Reshaping a helical minibinder against calpastatin

The surface of calpastatin covered by this binder is built from helices and the loops between them. One side is rich in aromatic residues, with a tryptophan, a histidine and several tyrosines near an isoleucine. The other presents a proline, a leucine and another isoleucine among polar and charged side chains. The binder is a 63-residue miniprotein with three helices.

Target sequence: MKSHNLERYISAQKSVYQTALGELKSGKKQSHWMWYIFPQIQGLGYTEISKRYAIEDLEEAAEYLQHRMLGPRLILLSHVLLSLETNDAHKIFGSPDDLKLKSCMTLFSHVPGADPVFELVLKKFFNGLKDHITLKILNLQNQN

Starting binder: DKELYKIAFNLYADFGDQPKPAYKYLILWGYSKKKARRVLSVIEKNSRKFRKRFKALEKALKQ

Co-folded model of the target and the binder:
């Protein structure tokens, strides 16, 4: 039985997606939207809001990418990042949000058939290295 | 200073008043023990301000 509620992302993004897009196009994140614009795998945060907007597993990540609105938005935002002159995620996001970007791109790059843009972002900003914490969580889920 | 304060609040937004998992997270992501302790010290010193600020942020984001 699927327990995925993607509507939580649609609702959260309704008020902030255009702001996030504009800030990324300008090359600098200036407000709080990381949790639901670049979501990460469940198990990293401990606050209610961080848990609410965490992706449960690869199945939910795949559903996110297949969603008619959420998937195209994440792909577009990833292409915006590729268009920026800087290759320094810290200049764009600061810390630790730069690490959240790495976690997000790692997660979605592991969805079978995923758009190559996620690995291209990892190549541009993180020397192609993936988030080992995210990989560990995904590996543990796959073993059970 | 201002950079460290921003890092500390963003970490607080993910971990709240739970310093052990926050510290472990920073170490796993390559922070030195010294820098990780400094971040946690900023959280501890600003706990009341961070709690108020986070509640306001949480309320704004849920609406």
């Amino acid at each position: 039985m699927k327990s995925h509620n993607l509507e939580r992302y649609i609702s959260a993004q309704k008020s902030v997606y255009q702001t996030a897009l504009g800030e990324l196009k300008s090359g600098k994140k200036q407000s709080h939207w990381m949790w639901y614009i670049f979501p990460q795998i469940q198990g990293l945060g401990y606050t209610e809001i961080s848990k609410r907007y965490a992706i449960e597993d690869l199945e939910e990540a795949a559903e996110y990418l297949q969603h008619r609105m959420l998937g195209p938005r994440l792909i577009l935002l990833s292409h915006v990042l590729l268009s920026l002159e800087t290759n320094d995620a810290h200049k764009i996001f600061g810390s630790p949000d730069d690490l959240k970007l790495k976690s997000c791109m790692t997660l979605f790059s592991h969805v079978p058939g995923a758009d190559p843009v996620f690995e291209l972002v990892l190549k541009k900003f993180f020397n192609g290295l993936k988030d080992h914490i995210t990989l560990k969580i995904l590996n543990l889920q796959n073993q059970n | 200073d201002k950079e460290l304060y921003k890092i500390a609040f963003n970490l607080y937004a993910d971990f709240g008043d739970q310093p052990k998992p926050a510290y472990k997270y920073l170490i796993l992501w390559g922070y030195s023990k010294k820098k990780a302790r400094r971040v946690l010290s900023v959280i501890e010193k600003n706990s009341r301000k961070f709690r108020k600020r986070f509640k306001a942020l949480e309320k704004a984001l849920k609406q």

Every structure and outcome here comes from a computer prediction of the complex, and none from a laboratory measurement. Each mutant carries one swap and is compared with the reference, the best design so far, which at the outset is the starting binder. Swaps always refer to binder positions.

F9I, in helix 1, performs on a par with the reference in silico. The phenylalanine rests against target H32, whereas isoleucine only grazes it. Helix 3 adjusts too, with binder R53 gaining a hydrogen bond to that histidine as binder L57 leaves it. The ring at position 9 appears dispensable, but a tie leaves the reference unchanged.

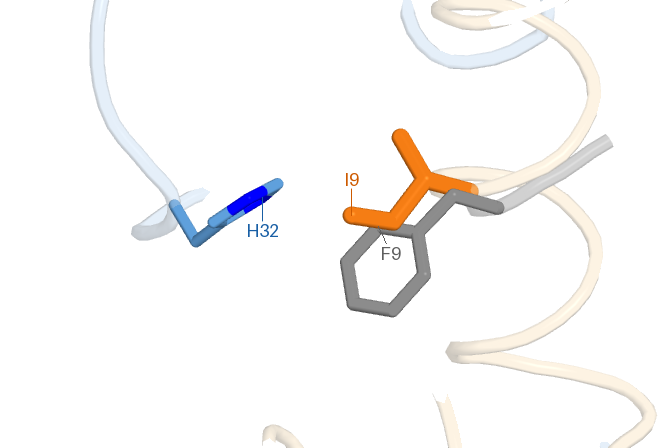
The F9I swap, with the old side chain in gray, the new one in orange and target H32 in blue. The close-ups each come from a single predicted structure, whose polar contacts are dashed; the discussion ignores those that don't recur across predictions.

The helix 1 swap D14T underperforms in silico. The aspartate forms a hydrogen bond to target W35 and a salt bridge with target K100, while its backbone pairs with that of target Y46 and T47. With threonine, the binder cannot be placed reliably. A short, neutral, branched side chain probably cannot sustain this polar network, and D14 stays.

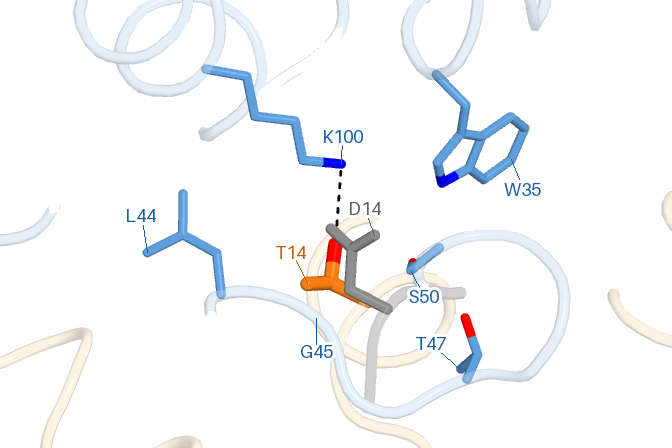
D14T with target W35, T47, K100 and neighboring residues.

In helix 3, L61V comes out level with the reference. Leucine lies against target Y36 and I49, and valine keeps both while adding target Y53. The extra neighbor brings no evident advantage with this smaller side chain, so the swap is set aside.

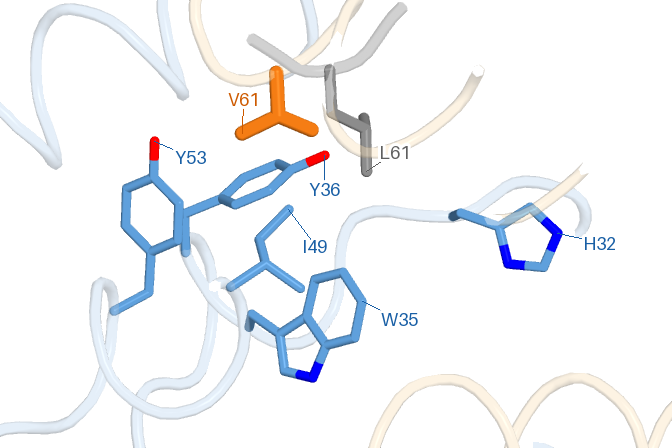
L61V with target H32, W35, Y36, I49 and Y53.

F15H, in helix 1, neither outperforms nor underperforms the reference. Like phenylalanine, histidine leans on target Y46, and it adds a hydrogen bond to the backbone of target L44. Elsewhere the changes are mixed: binder D14 gains a backbone hydrogen bond to target S50, but binder K6 approaches the like charge of target K28, and binder W29 loses some packing. These effects may cancel, and F15 remains.

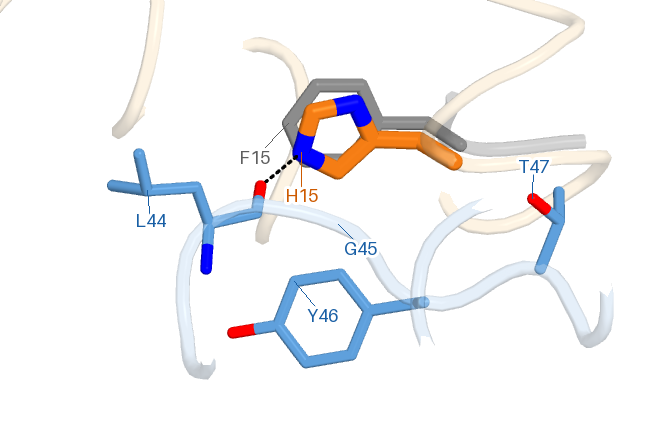
F15H beside the target segment from L44 to T47.

The L61I mutant outperforms the reference in silico and takes its place. Isoleucine keeps leucine's contacts with target Y36 and I49 and extends them to target W35 and Y53, while binder F54 also meets that tryptophan. Valine and isoleucine both branch next to the backbone, yet valine only ties. This suggests that the aromatic patch favors the branched shape together with isoleucine's extra carbon.

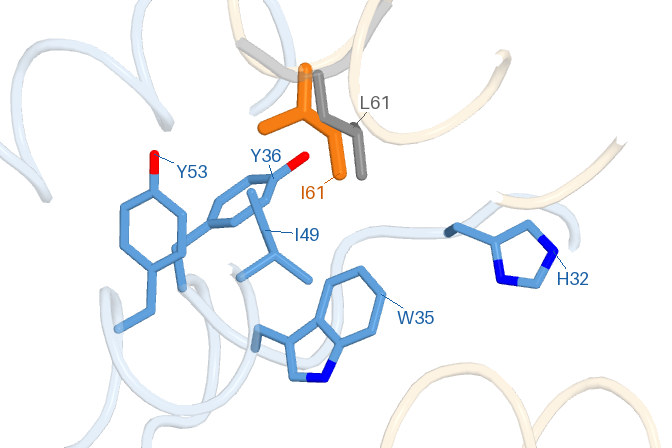
L61I with target H32, W35, Y36, I49 and Y53.

With L11I in helix 1, the design outperforms the reference by a wide margin in silico. Leucine has no consistent contact with the target, but isoleucine settles against target P96. Binder W29 reaches the same proline while giving up target K102 and D131, and binder Y25 meets target L44. Moving a methyl branch plausibly tightens the fit around the nonpolar proline ring. This mutant becomes the reference.

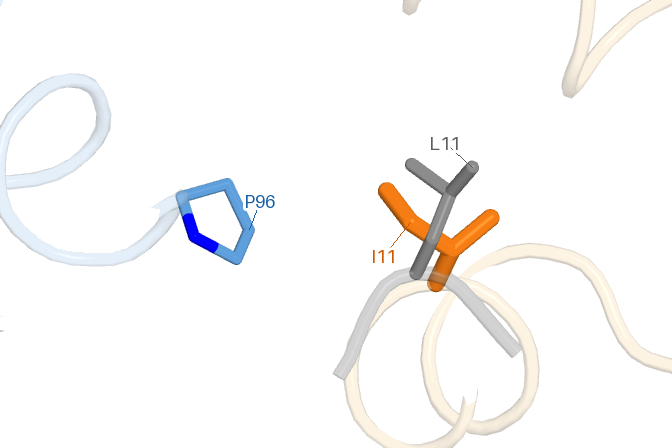
L11I next to target P96.

A13W, also in helix 1, underperforms severely in silico and is dropped. Alanine tucks against target W35, and its backbone hydrogen bonds to target T47. The tryptophan mutant yields no trustworthy arrangement of the complex. The likely reason is that a space suited to a methyl group cannot hold an indole ring.

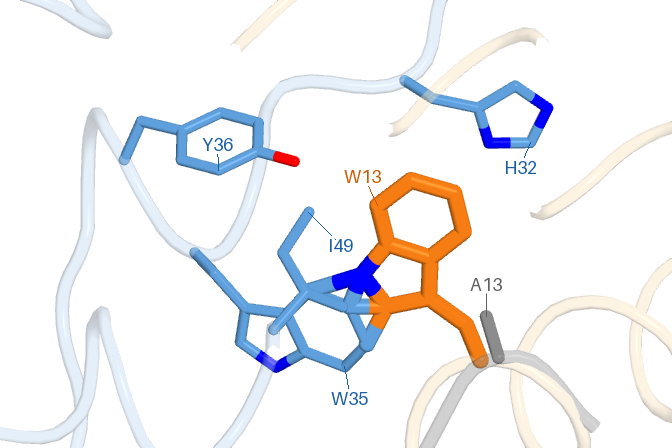
A13W with target H32, W35, Y36 and I49.

The helix 2 swap W29R roughly matches the reference. Tryptophan spreads over target P96, L99, K100 and I133. Arginine retains the leucine and isoleucine contacts and adds a hydrogen bond to target S103 and a salt bridge with target D131. Its long stem and charged tip seem to trade some packing for polar bonds of similar worth. The reference keeps W29.

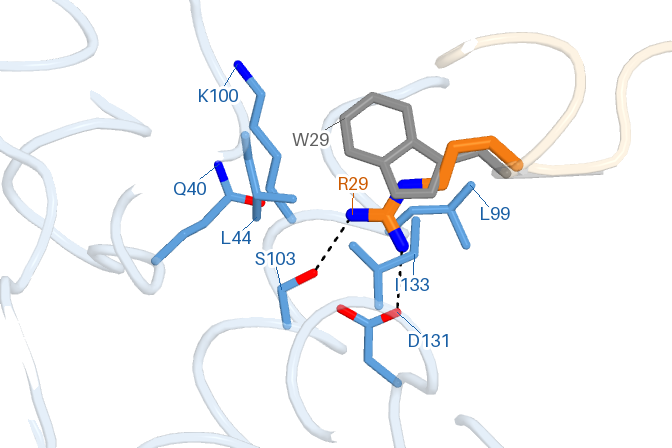
W29R among target residues including L99, K100, S103, D131 and I133.

D14E greatly underperforms the reference in silico. Glutamate preserves aspartate's hydrogen bond to target W35, its salt bridge with target K100 and its backbone pairing with target Y46 and T47, and even adds packing against the tryptophan and lysine. The contacts do not explain the loss, though the longer chain may be strained in this space. Charge alone is evidently insufficient, and aspartate is retained.

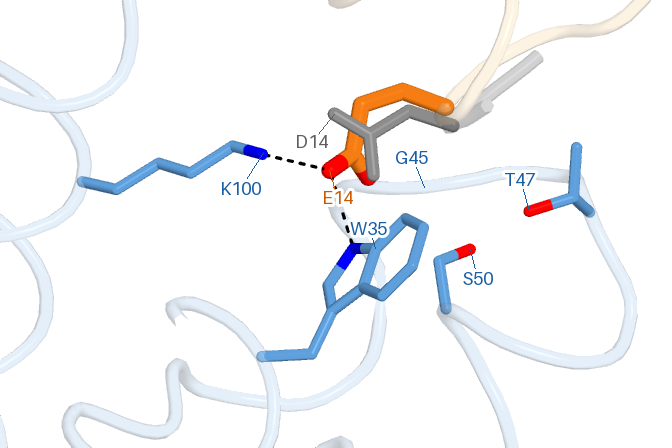
D14E with target W35, G45, T47, S50 and K100.

The F9N mutant underperforms heavily in silico and is discarded. In the current reference the phenylalanine only brushes target H32, and asparagine makes no lasting contact at all. So small a change hardly accounts for the outcome. Since isoleucine is tolerated in the starting binder, the position may need hydrophobic bulk, or asparagine's low helix propensity may unsettle helix 1.

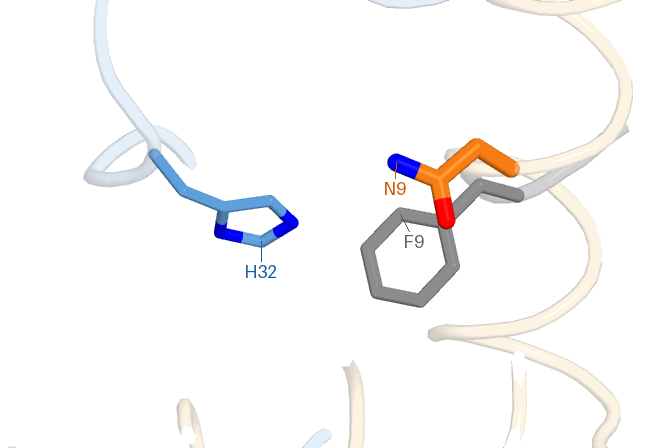
F9N near target H32.

Y25L, in helix 2, outperforms the reference in silico and is carried forward. Tyrosine hydrogen bonds to the backbone of target G43 and presses against target L44 and I133, while leucine merely skims the latter pair. Meanwhile, binder N10 gains hydrogen bonds to target D97 and K100. The smaller side chain may let helix 1 seat better, which shows why it pays to look beyond the swapped residue.

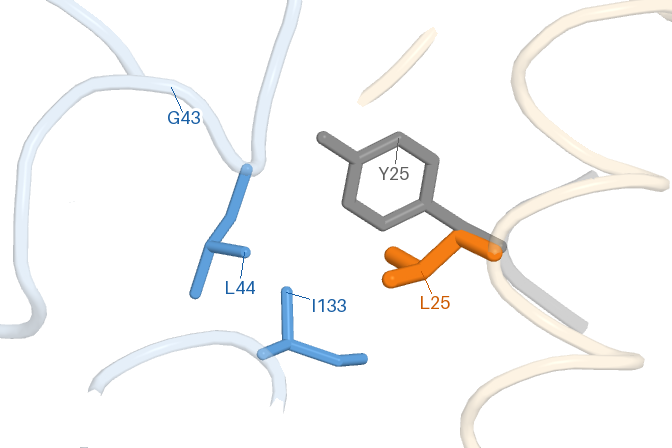
Y25L with target G43, L44 and I133.

With A13P, the design underperforms the reference by a long way in silico. Proline keeps alanine's contact with target W35 and the backbone hydrogen bond to target T47. One helical turn away, however, binder N10 loses its hold on target P96, D97 and K100. Proline lacks the amide hydrogen that a regular helix uses, so a distortion of helix 1 is a reasonable explanation. Alanine stays.

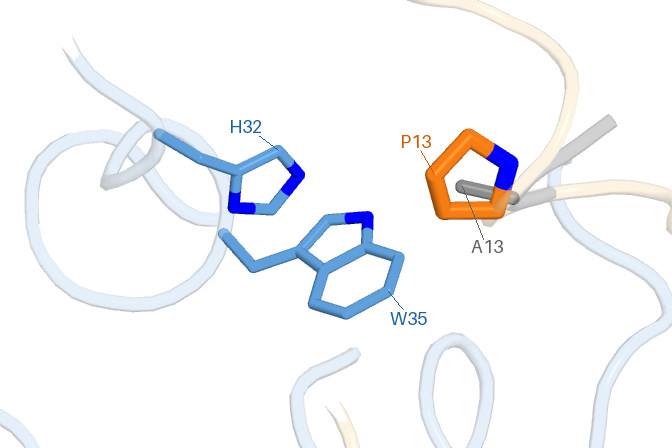
A13P beside target H32 and W35.

In helix 3, L57S underperforms in silico and is not kept. Leucine covers target H32 and W35, whereas serine has no stable partner on the target. Binder I61 also slips away from target W35 and I49. A small polar residue probably leaves the aromatic surface uncovered and loosens the packing along this helix.

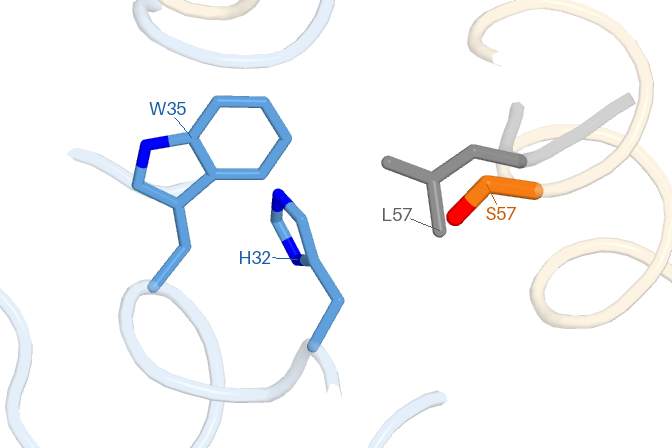
L57S beside target H32 and W35.

The helix 1 mutant I7F outperforms the reference in silico and replaces it. Isoleucine touches only target S95, while phenylalanine spans both S95 and P96. In addition, binder L25 closes on target L44, and binder Y31 on target L99. Aromatic faces often pair well with proline rings, which may be the source of the gain.

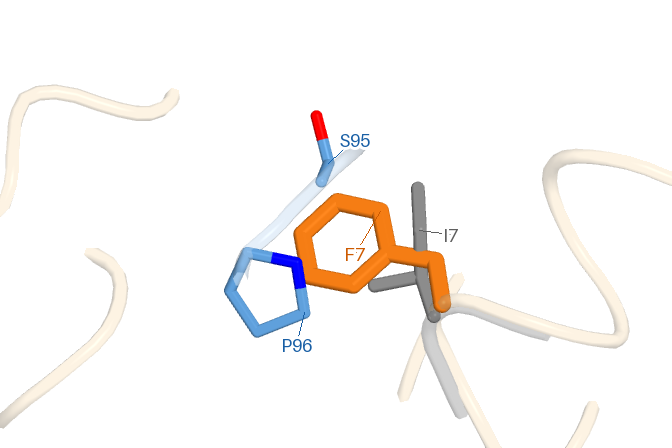
I7F with target S95 and P96.

L28G, in helix 2, makes no appreciable difference in silico. Leucine's contact with target I133 disappears, and the glycine backbone forms a hydrogen bond to target H132. Binder W29 also gains a hydrogen bond to target D131. Either these bonds compensate or the leucine contributes little, and the reference stands.

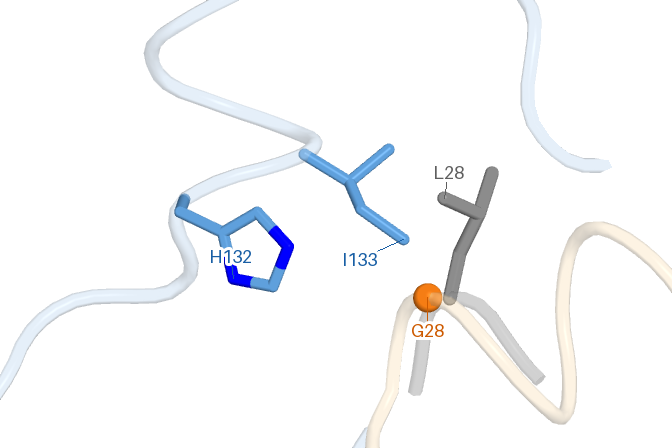
L28G with target H132 and I133.

The F15L swap underperforms the reference in silico, so phenylalanine remains. Leucine still meets target Y46 and also touches target G45, although binder L25 loses target L44. Given the earlier tie with histidine, a flat aromatic ring seems to suit the target tyrosine better than an aliphatic side chain does.

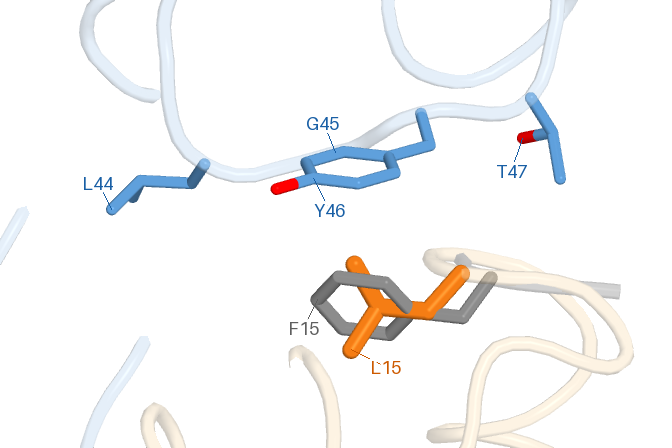
F15L beside the target segment from L44 to T47.

A13I underperforms drastically in silico and is rejected. Alanine's contacts with target W35 and T47 vanish, and the binder shifts on the target. Binder L25, E58 and I61 part from target L44, I49 and Y53, respectively. Taken with tryptophan and proline, isoleucine suggests that position 13 must be both small and comfortable in a helix.

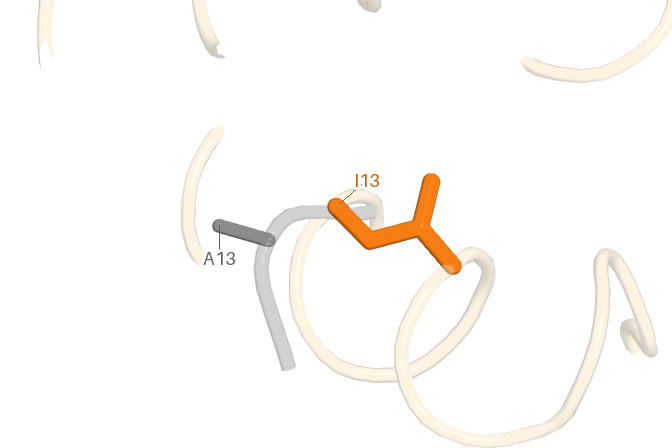
A13I, with the previous binder superimposed on the new pose.

In the loop after helix 1, Q18Y ties with the reference. Glutamine and tyrosine both lie against target Y46, and the mutant loses the contact between binder L25 and target L44. Another ring near the target tyrosine apparently offers no net benefit, so Q18 is kept.

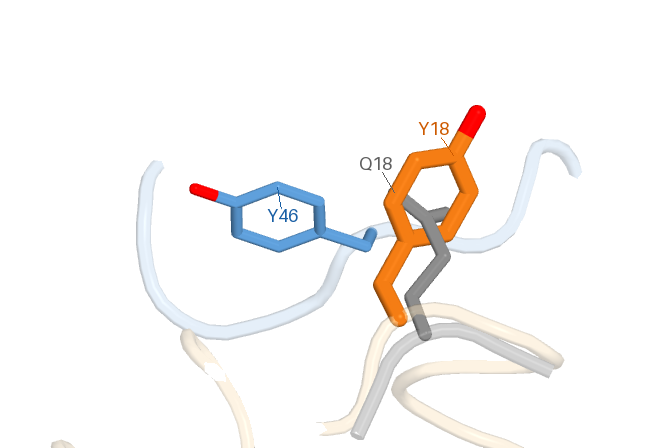
Q18Y next to target Y46.

The best design overall combines I7F, L11I, Y25L and L61I. It far outperforms the starting binder in silico, and its interface is predicted with confidence.

Final binder: DKELYKFAFNIYADFGDQPKPAYKLLILWGYSKKKARRVLSVIEKNSRKFRKRFKALEKAIKQ

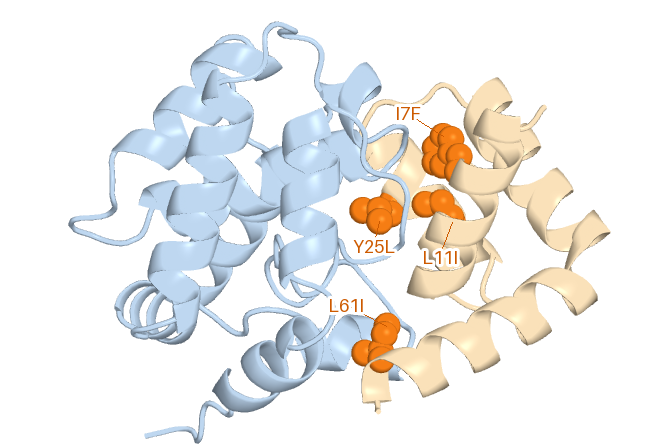
The final complex, with the target in pale blue, the binder in pale orange and the side chains that differ from the start as orange spheres.

The predictions favor a binder whose first helix fits closely against target W35, Y46, T47 and K100. At its center are alanine at binder position 13 and aspartate at 14, where both length and charge appear to matter. An aromatic ring at 15 suits target Y46, while phenylalanine at 7 and isoleucine at 11 cover target P96. On helix 3, leucine at 57 and isoleucine at 61 supply nonpolar packing for the aromatic patch around target W35. On helix 2, leucine is preferred to tyrosine at 25, and there is more freedom at 28 and 29, as there is at loop position 18.

The changes that the predictions disfavor are bulk or proline at binder position 13, threonine or even glutamate at 14, leucine in place of the ring at 15, and small polar residues such as asparagine at 9 or serine at 57.